Interviewer: What is the target, and where does the binder sit on it?

Designer: It is a PilZ domain-containing protein from Betaproteobacteria, possibly just one domain of it. The binder, an antibody Fv, is modelled against a patch of strands and adjoining loops that mixes charged and hydrophobic side chains. All the structures and binding outcomes here come from computation, and none from measurement.

Interviewer: The target sequence is: MPPFDPYHERRGARRLQMGCKARIKSLHTGETHYGECVDLSVDGMAFRSSFVPQHGERLSVIVLAPAVGGLPGKPLEAEVEVRRCNEVKRGLVYEIGTRIIKRKN

The starting VH and VL are: VH: QVQLQQSGAELVKPGASVKISCKASGYTFTDSQTNWVKQRPGKGLEWIGQISGYNGRTNYNGKFKGKATLTADKSSSTAYMQFSSLTSEDSAVYFCARSESDHPDYMDYWGQGTTLTVSS VL: DIQMTQTTSSLSASLGDRVSISCRASQDISGFLNWYQQKPDGTVKLLIHYASQLHSGVPSRFSGSGFGTDYSLTITNLEQEDIATYFCQQDWGQTQTFGAGTKLEIK

Structure prediction before any mutation:
């Protein structure tokens, strides 16, 4: 067990408990995909989706906030870059780890 | 200065094939997607699909999968749409339209349209 | 596919009028709604993207509003050059879809 695993440290610190709906559009292809944002930090976001991106693929993402008191929250818009893609359920669900390039809000 | 110049009108027989071109100028073709849109009188507008100028990947409306083939030539900044096995239902005006890679959610410049007539 | 409905197929108005064109999506599209103008000669131009953002070079008498499923395009101080067909289009879905269009005529 000697290797340091930075994913466990980041995942444990900032994991979203209920996932927010997300729309993911590839800036390389224009294709649209859907999923949930499951982790959010100052410099990164993680999604669960059936989308299998390439490493380094740039994505335009919108993350929908849950409604509070009948009022929808402001969505988060960002450009991100794919850093990892791990299987969660083979052929169906993948976890996509991204670095935030810029925020639009 | 941004311009998408489409090839001229086509009159073809049923069963033939046709290839429509869309030449881009005034922008970096490889930083864009080229969309194709069909317009029949009384049927409105239908998105056919798009092709990436970056890597040539295509994304089709399922209705047109197997009917239209999108290609691109980076060296000439030209996108192409080819139909085969044409029928009268393919008679329409066809547009190409740009989406910038950085703003992929809309088509900001359109070509002049190409009229395709399939006559029996 | 997400269906876009423009219930008014044609609209007649006078110069200087204010007109509004409605567009409804079959599901929530979170403001990913664009408006295009097609002139009688067939040329198509983008007017508005993301429901309310005026595209560069479009006159300020054009405006867009809406969220969720219900959207509108408003033209104030109607001018002769505004004779056109207006299409809404959603880009939330994997397949882009258009409304059937609303033809604007000056009476």
């Amino acid at each position: 067990m000697p290797p340091f695993d930075p994913y466990h440290e980041r995942r444990g610190a900032r994991r979203l408990q209920m996932g927010c709906k997300a729309r993911i559009k590839s800036l390389h292809t224009g294709e649209t995909h859907y999923g949930e944002c499951v982790d959010l930090s100052v410099d990164g976001m993680a999604f669960r989706s059936s989308f299998v991106p390439q490493h380094g693929e740039r994505l335009s993402v919108i993350v929908l906030a849950p409604a509070v008191g009948g009022l929808p929250g402001k969505p988060l818009e960002a450009e991100v870059e794919v850093r990892r893609c791990n299987e969660v359920k083979r052929g169906l669900v993948y976890e996509i780890g991204t670095r935030i390039i810029k925020r639009k809000n | 200065q941004v311009q998408l110049q489409q090839s001229g009108a086509e009159l073809v027989k049923p069963g033939a094939s046709v290839k429509i071109s869309c030449k881009a100028s005034g922008y970096t073709f490889t930083d864009s997607q080229t969309n194709w849109v069909k317009q029949r009188p009384g049927k409105g507008l239908e998105w056919i699909g798009q092709i990436s100028g970056y890597n040539g990947r295509t994304n089709y409306n399922g209705k047109f999968k197997g009917k239209a083939t999108l290609t691109a030539d980076k060296s000439s900044s030209t996108a192409y749409m080819q139909f085969s096995s044409l029928t009268s239902e393919d008679s329409a005006v066809y547009f190409c339209a740009r989406s910038e890679s950085d703003h992929p959610d809309y088509m900001d410049y359109w070509g002049q349209g190409t009229t395709l007539t399939v006559s029996s | 596919d997400i269906q876009m409905t423009q219930t008014t197929s044609s609209l007649s108005a006078s110069l200087g009028d204010r007109v509004s064109i409605s567009c409804r999506a079959s599901q929530d599209i979170s403001g990913f709604l664009n408006w295009y103008q097609q002139k009688p000669d067939g040329t198509v131009k983008l007017l508005i993207h993301y429901a309310s953002q005026l595209h560069s070079g479009v006159p300020s008498r054009f405006s867009g509003s809406g969220f969720g499923t219900d959207y509108s395009l408003t033209i104030t101080n109607l001018e002769q050059e505004d004779i056109a067909t207006y299409f809404c289009q959603q880009d939330w879905g994997q397949t882009q879809t258009f409304g059937a269009g609303t033809k604007l005529e000056i009476k």

Numbering runs sequentially along each chain. Does a mutant with VL aspartate 91 to glutamate outperform the starting design?

Designer: No, it is predicted to underperform badly. VL Asp91, in CDR-L3, forms salt bridges with target Arg23 and Lys25, and its backbone hydrogen-bonds to Arg23. With glutamate, no reliable pose emerges. The charge is the same, so the extra methylene probably spoils a close fit. The starting design remains the parent, the best so far.

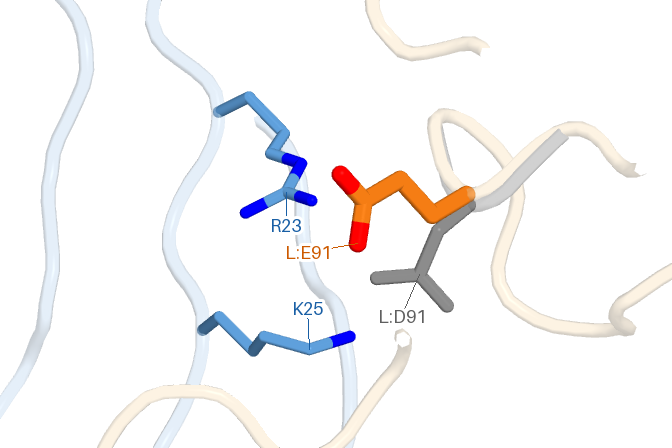
VL aspartate 91 to glutamate, overlaid on the parent's pose by target Arg23 and Lys25, with the old side chain gray, the new one orange and target residues blue. Each close-up shows one of several predicted models, with close polar atoms joined by dashes; the text counts only contacts that most of the models share.

Interviewer: Do VH aspartate 102 to tyrosine and VL serine 30 to methionine together weaken or strengthen the grip?

Designer: They are predicted to strengthen it, and this becomes the parent. VH Asp102, in CDR-H3, hardly reaches the target. Tyrosine lies against target Glu77, Ala78, Lys102 and Lys104, with a backbone hydrogen bond to Ser60. In CDR-L1, VL Ser30 only grazes target Leu64, whereas methionine rests on Lys21 and Leu64. The pose also shifts, and neither edit can take the credit yet.

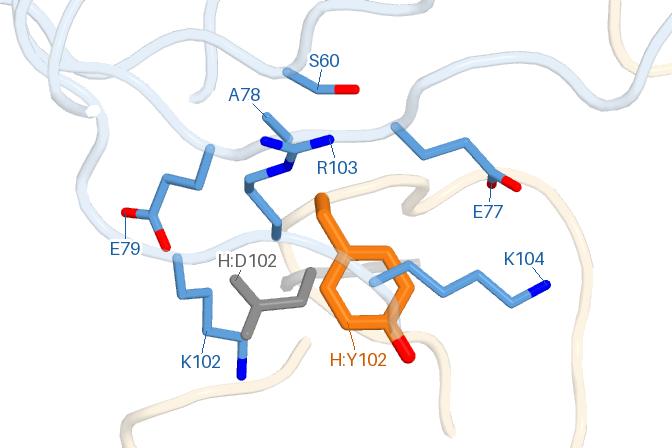
VH aspartate 102 to tyrosine near target Ser60, Glu77, Ala78, Lys102 and Lys104, with the old binder overlaid on the new pose.

Interviewer: Would you keep or drop VH tyrosine 102 to aspartate?

Designer: Drop it; predicted binding suffers greatly. The ring's contacts give way to an uncertain pose, even with VL Met30 still present. That suggests the tyrosine matters, perhaps because it covers the hydrocarbon stems of the target's lysines and glutamate as a short acid cannot.

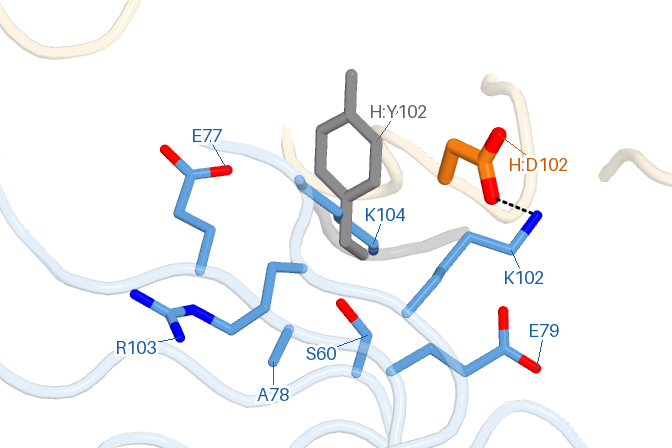
VH tyrosine 102 to aspartate, beside target Ser60, Glu77, Ala78, Lys102 and Lys104.

Interviewer: Would VH tyrosine 102 to serine hurt how the binder sticks?

Designer: Yes, it's predicted to hurt. Serine makes no lasting contact, and the pose moves. VH Glu100 loses its salt bridge to target Lys102, and VH Ser101 its hydrogen bond to target Glu79. A hydroxyl without the ring seems insufficient.

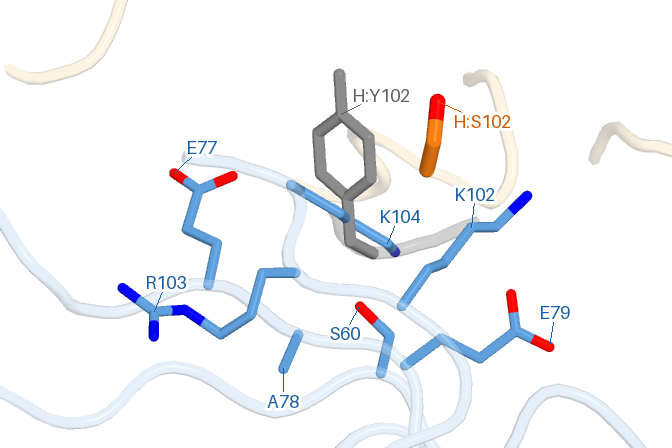
VH tyrosine 102 to serine, beside target Ser60, Glu77, Ala78, Lys102 and Lys104.

Interviewer: Can VL methionine 30 to serine, with VL glutamine 94 to serine, be regarded as beneficial?

Designer: No, the pair is predicted to be highly detrimental. In the parent, VL Met30 touches target Lys21 and Leu64, while VL Gln94, in CDR-L3, hydrogen-bonds to the backbone of target Gly30 and Thr32. The mutant has no dependable pose, and either edit could be responsible.

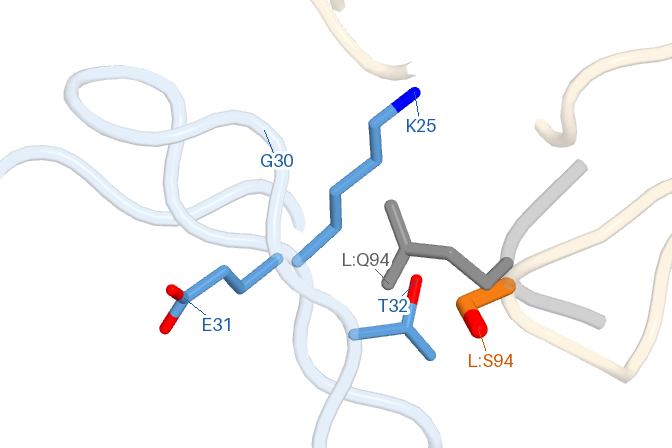
VL glutamine 94 to serine, near target Lys25, Gly30, Glu31 and Thr32.

Interviewer: Suppose only VL methionine 30 to serine were present. Would this be a poorer binder?

Designer: No, a better one by prediction, and the new parent. Serine trades methionine's packing for a hydrogen bond to target Lys21, and VH Gln50 gains one to target Lys25. VH Tyr102 is now the only change from the start, so it earns the earlier credit. The preceding loss also points to VL position 94, where serine is probably too short to reach the target backbone.

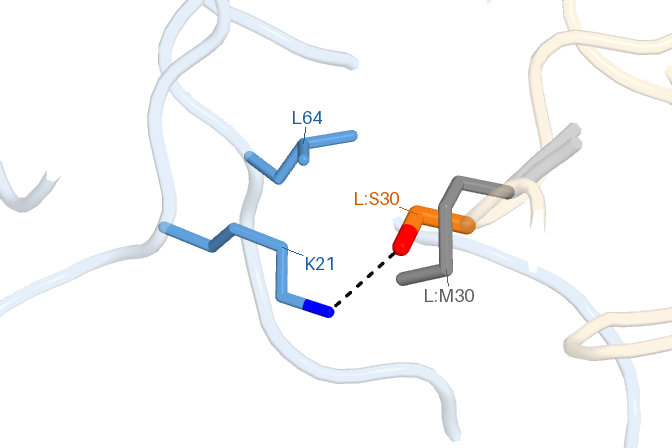
VL methionine 30 to serine, beside target Lys21 and Leu64.

Interviewer: Does VH tyrosine 102 to lysine outperform that parent?

Designer: No, it falls far short in the prediction. The ring here rests on target Glu79, Lys102 and Lys104, and lysine yields no trustworthy pose. It has length but no flat face, and the two target lysines may repel it.

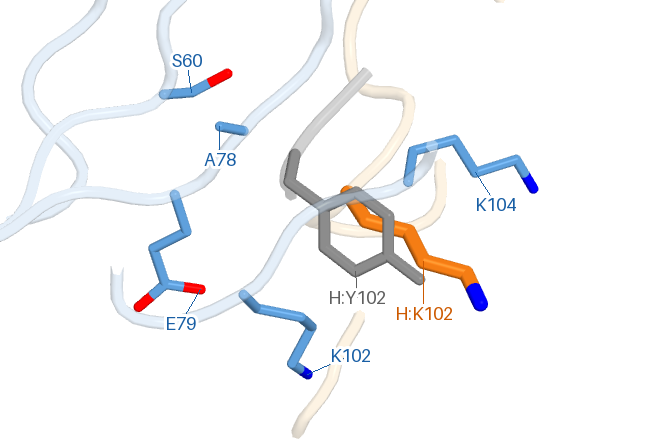
VH tyrosine 102 to lysine, overlaid on the parent's pose near target Glu79, Lys102 and Lys104.

Interviewer: Do VH tyrosine 102 to aspartate and VL glutamine 94 to threonine weaken or strengthen the grip?

Designer: They are expected to weaken it sharply, and the pose becomes uncertain. The edits remove both the ring and the amide that reaches target Gly30 and Thr32. Aspartate has already fared badly at that VH position, so threonine's share is unclear.

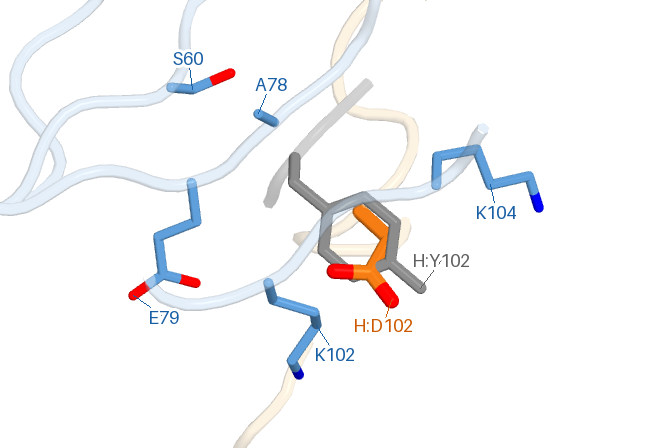
VH tyrosine 102 to aspartate, overlaid on the parent's pose near target Glu79, Lys102 and Lys104.

Interviewer: Would you keep or drop VL aspartate 28 to tyrosine?

Designer: Drop it; modelled binding is far worse. VL Asp28, in CDR-L1, forms a salt bridge with target Lys21, while tyrosine finds no steady partner. Contacts also rearrange in VH, but losing the charge pair is the simplest explanation.

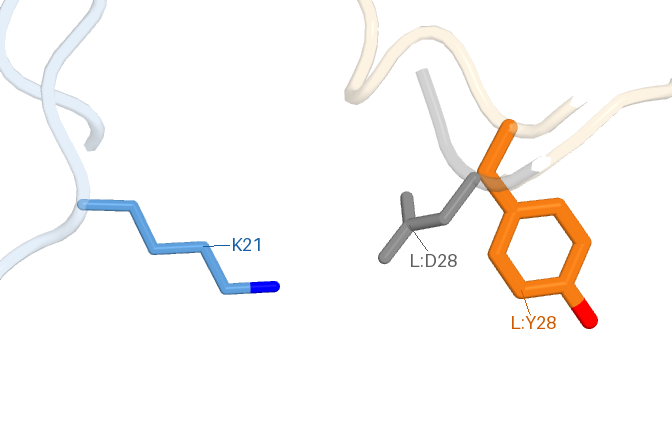
VL aspartate 28 to tyrosine, near target Lys21.

Interviewer: Would VH glutamine 33 to tyrosine hurt binding?

Designer: No, it should help, by the prediction, and it becomes the parent. VH Gln33, in CDR-H1, only brushes target Lys25. Tyrosine settles against target Leu27, plausibly giving that hydrophobic side chain a better partner. VH His103 also gains a hydrogen bond to target Glu77, though VH Asn55 loses one to the backbone of target His28.

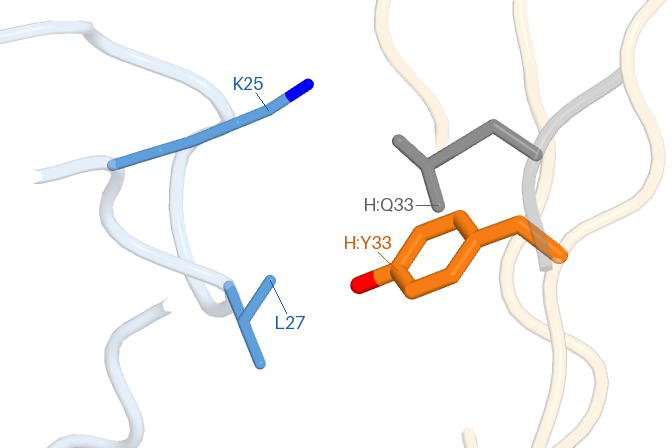
VH glutamine 33 to tyrosine, near target Lys25 and Leu27.

Interviewer: Can VH serine 101 to threonine be regarded as beneficial?

Designer: No, it is computed to be very detrimental. VH Ser101, in CDR-H3, hydrogen-bonds to target Glu79 and Lys102. Threonine keeps the first bond, loses the second, touches target Leu27 and bonds through its backbone to Ser60. Meanwhile VH Tyr102 loses contact with target Glu79, and VL His49 its bond to target Glu77. The added methyl may nudge the loop, but with gains as well as losses, the contacts don't fully explain so large a drop.

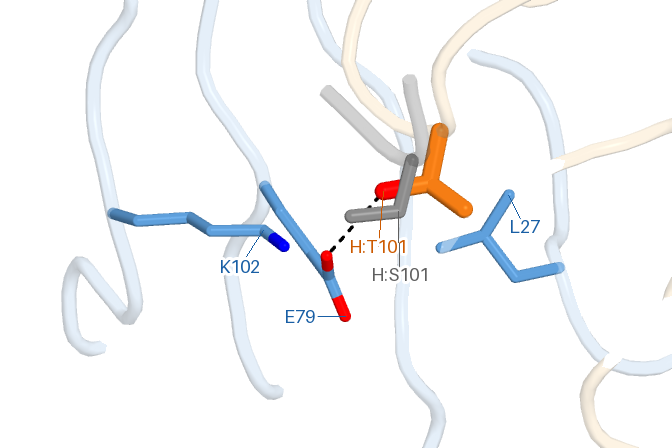
VH serine 101 to threonine, near target Leu27, Glu79 and Lys102.

Interviewer: Suppose this parent carried VH tyrosine 102 to serine. Would it be a poorer binder?

Designer: Yes, a much poorer one in the model. The tyrosine now spans target Glu77, Ala78, Glu79, Lys102 and Lys104, and serine leaves no convincing pose. VH Tyr33 apparently cannot make up for it.

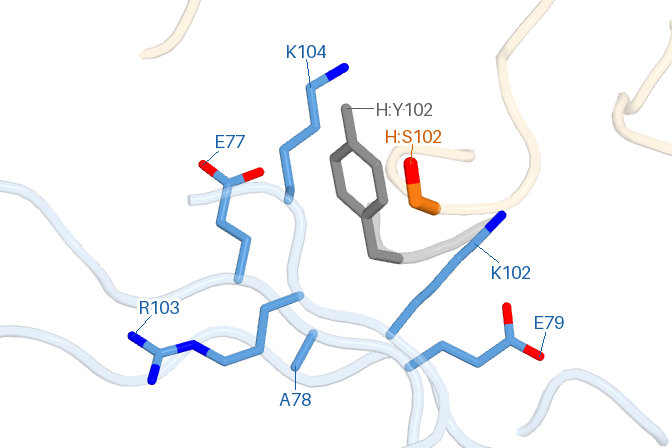
VH tyrosine 102 to serine, beside target Glu77, Ala78, Glu79, Lys102 and Lys104.

Interviewer: Does VH tyrosine 102 to glutamine outperform the parent?

Designer: No, it is predicted to underperform by a wide margin, with no reliable pose. Glutamine is neutral and longer than serine, yet seems unable to cover the same patch. A broad ring looks like the missing feature, although no other aromatic is tried.

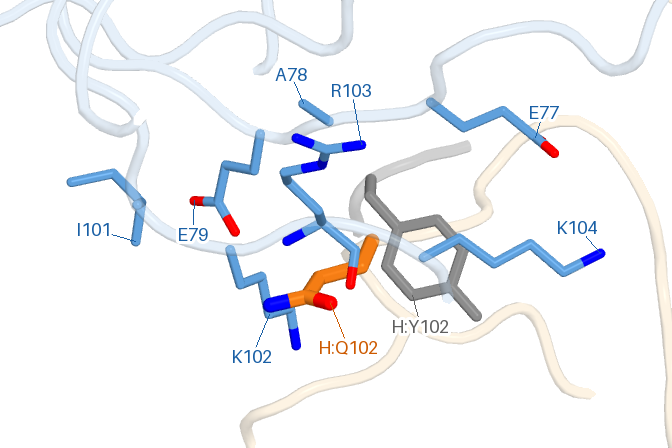
VH tyrosine 102 to glutamine, overlaid on the parent's pose near target Glu77, Glu79, Lys102 and Lys104.

Interviewer: Does VH aspartate 105 to tyrosine weaken or strengthen the grip?

Designer: It weakens the predicted grip greatly. VH Asp105, in CDR-H3, forms salt bridges with target Arg23 and Lys25, and the mutant has no settled pose. Tyrosine removes the countercharge and adds bulk, and either could matter.

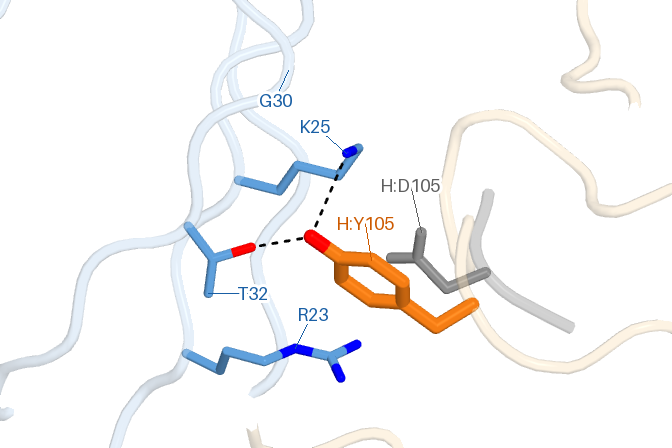
VH aspartate 105 to tyrosine, near target Arg23 and Lys25.

Interviewer: Would you keep or drop VH tyrosine 102 to serine combined with VH aspartate 105 to tyrosine?

Designer: Drop it; predicted binding suffers severely, and no credible pose appears. Both the ring by target Lys102 and the acid by target Arg23 are gone. Each edit fares badly alone, and a tyrosine further along the loop offers no rescue.

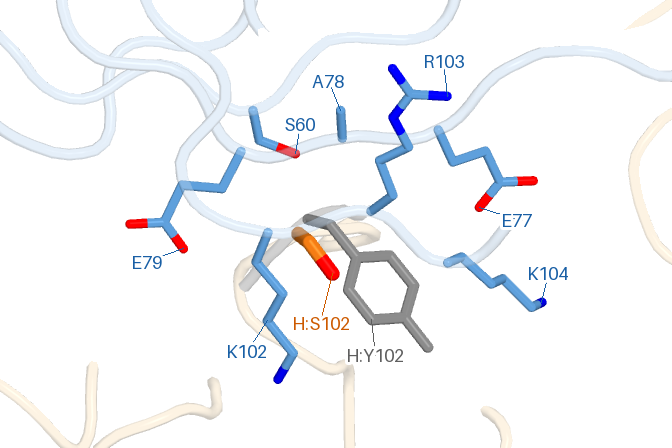
VH tyrosine 102 to serine, beside target Ser60, Glu77, Ala78, Lys102 and Lys104.

Interviewer: Which design is best overall?

Designer: The one with VH glutamine 33 to tyrosine and VH aspartate 102 to tyrosine, and VL as it began. It is predicted to bind far better than the start, with a confidently modelled interface.

Its sequence is: VH: QVQLQQSGAELVKPGASVKISCKASGYTFTDSYTNWVKQRPGKGLEWIGQISGYNGRTNYNGKFKGKATLTADKSSSTAYMQFSSLTSEDSAVYFCARSESYHPDYMDYWGQGTTLTVSS VL: DIQMTQTTSSLSASLGDRVSISCRASQDISGFLNWYQQKPDGTVKLLIHYASQLHSGVPSRFSGSGFGTDYSLTITNLEQEDIATYFCQQDWGQTQTFGAGTKLEIK

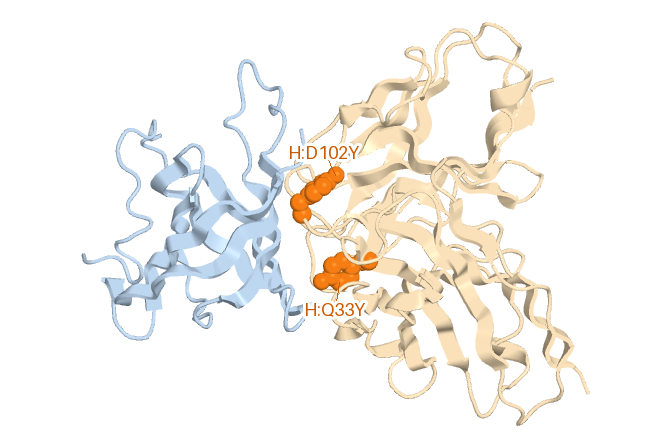
The whole final complex, with the target pale blue, the binder pale orange and the side chains that differ from the start as orange spheres.

Interviewer: What does this target want from a binder?

Designer: The predictions favor tyrosine at two places that had little contact: VH 102, across target Glu77 to Glu79, Lys102 and Lys104, and VH 33, against target Leu27. They favor aspartates at VH 105 and VL 91, by target Arg23 and Lys25, and at VL 28, near target Lys21. Small hydroxyl side chains suit VH 101 and VL 30, while VL 94 seems to need glutamine's reach to the target backbone.

They argue against replacing the VH 102 ring with a small or flexible polar side chain, or trading the acids at VH 105 and VL 28 for rings. Even one added carbon, as in glutamate at VL 91 or threonine at VH 101, is predicted to cost a great deal.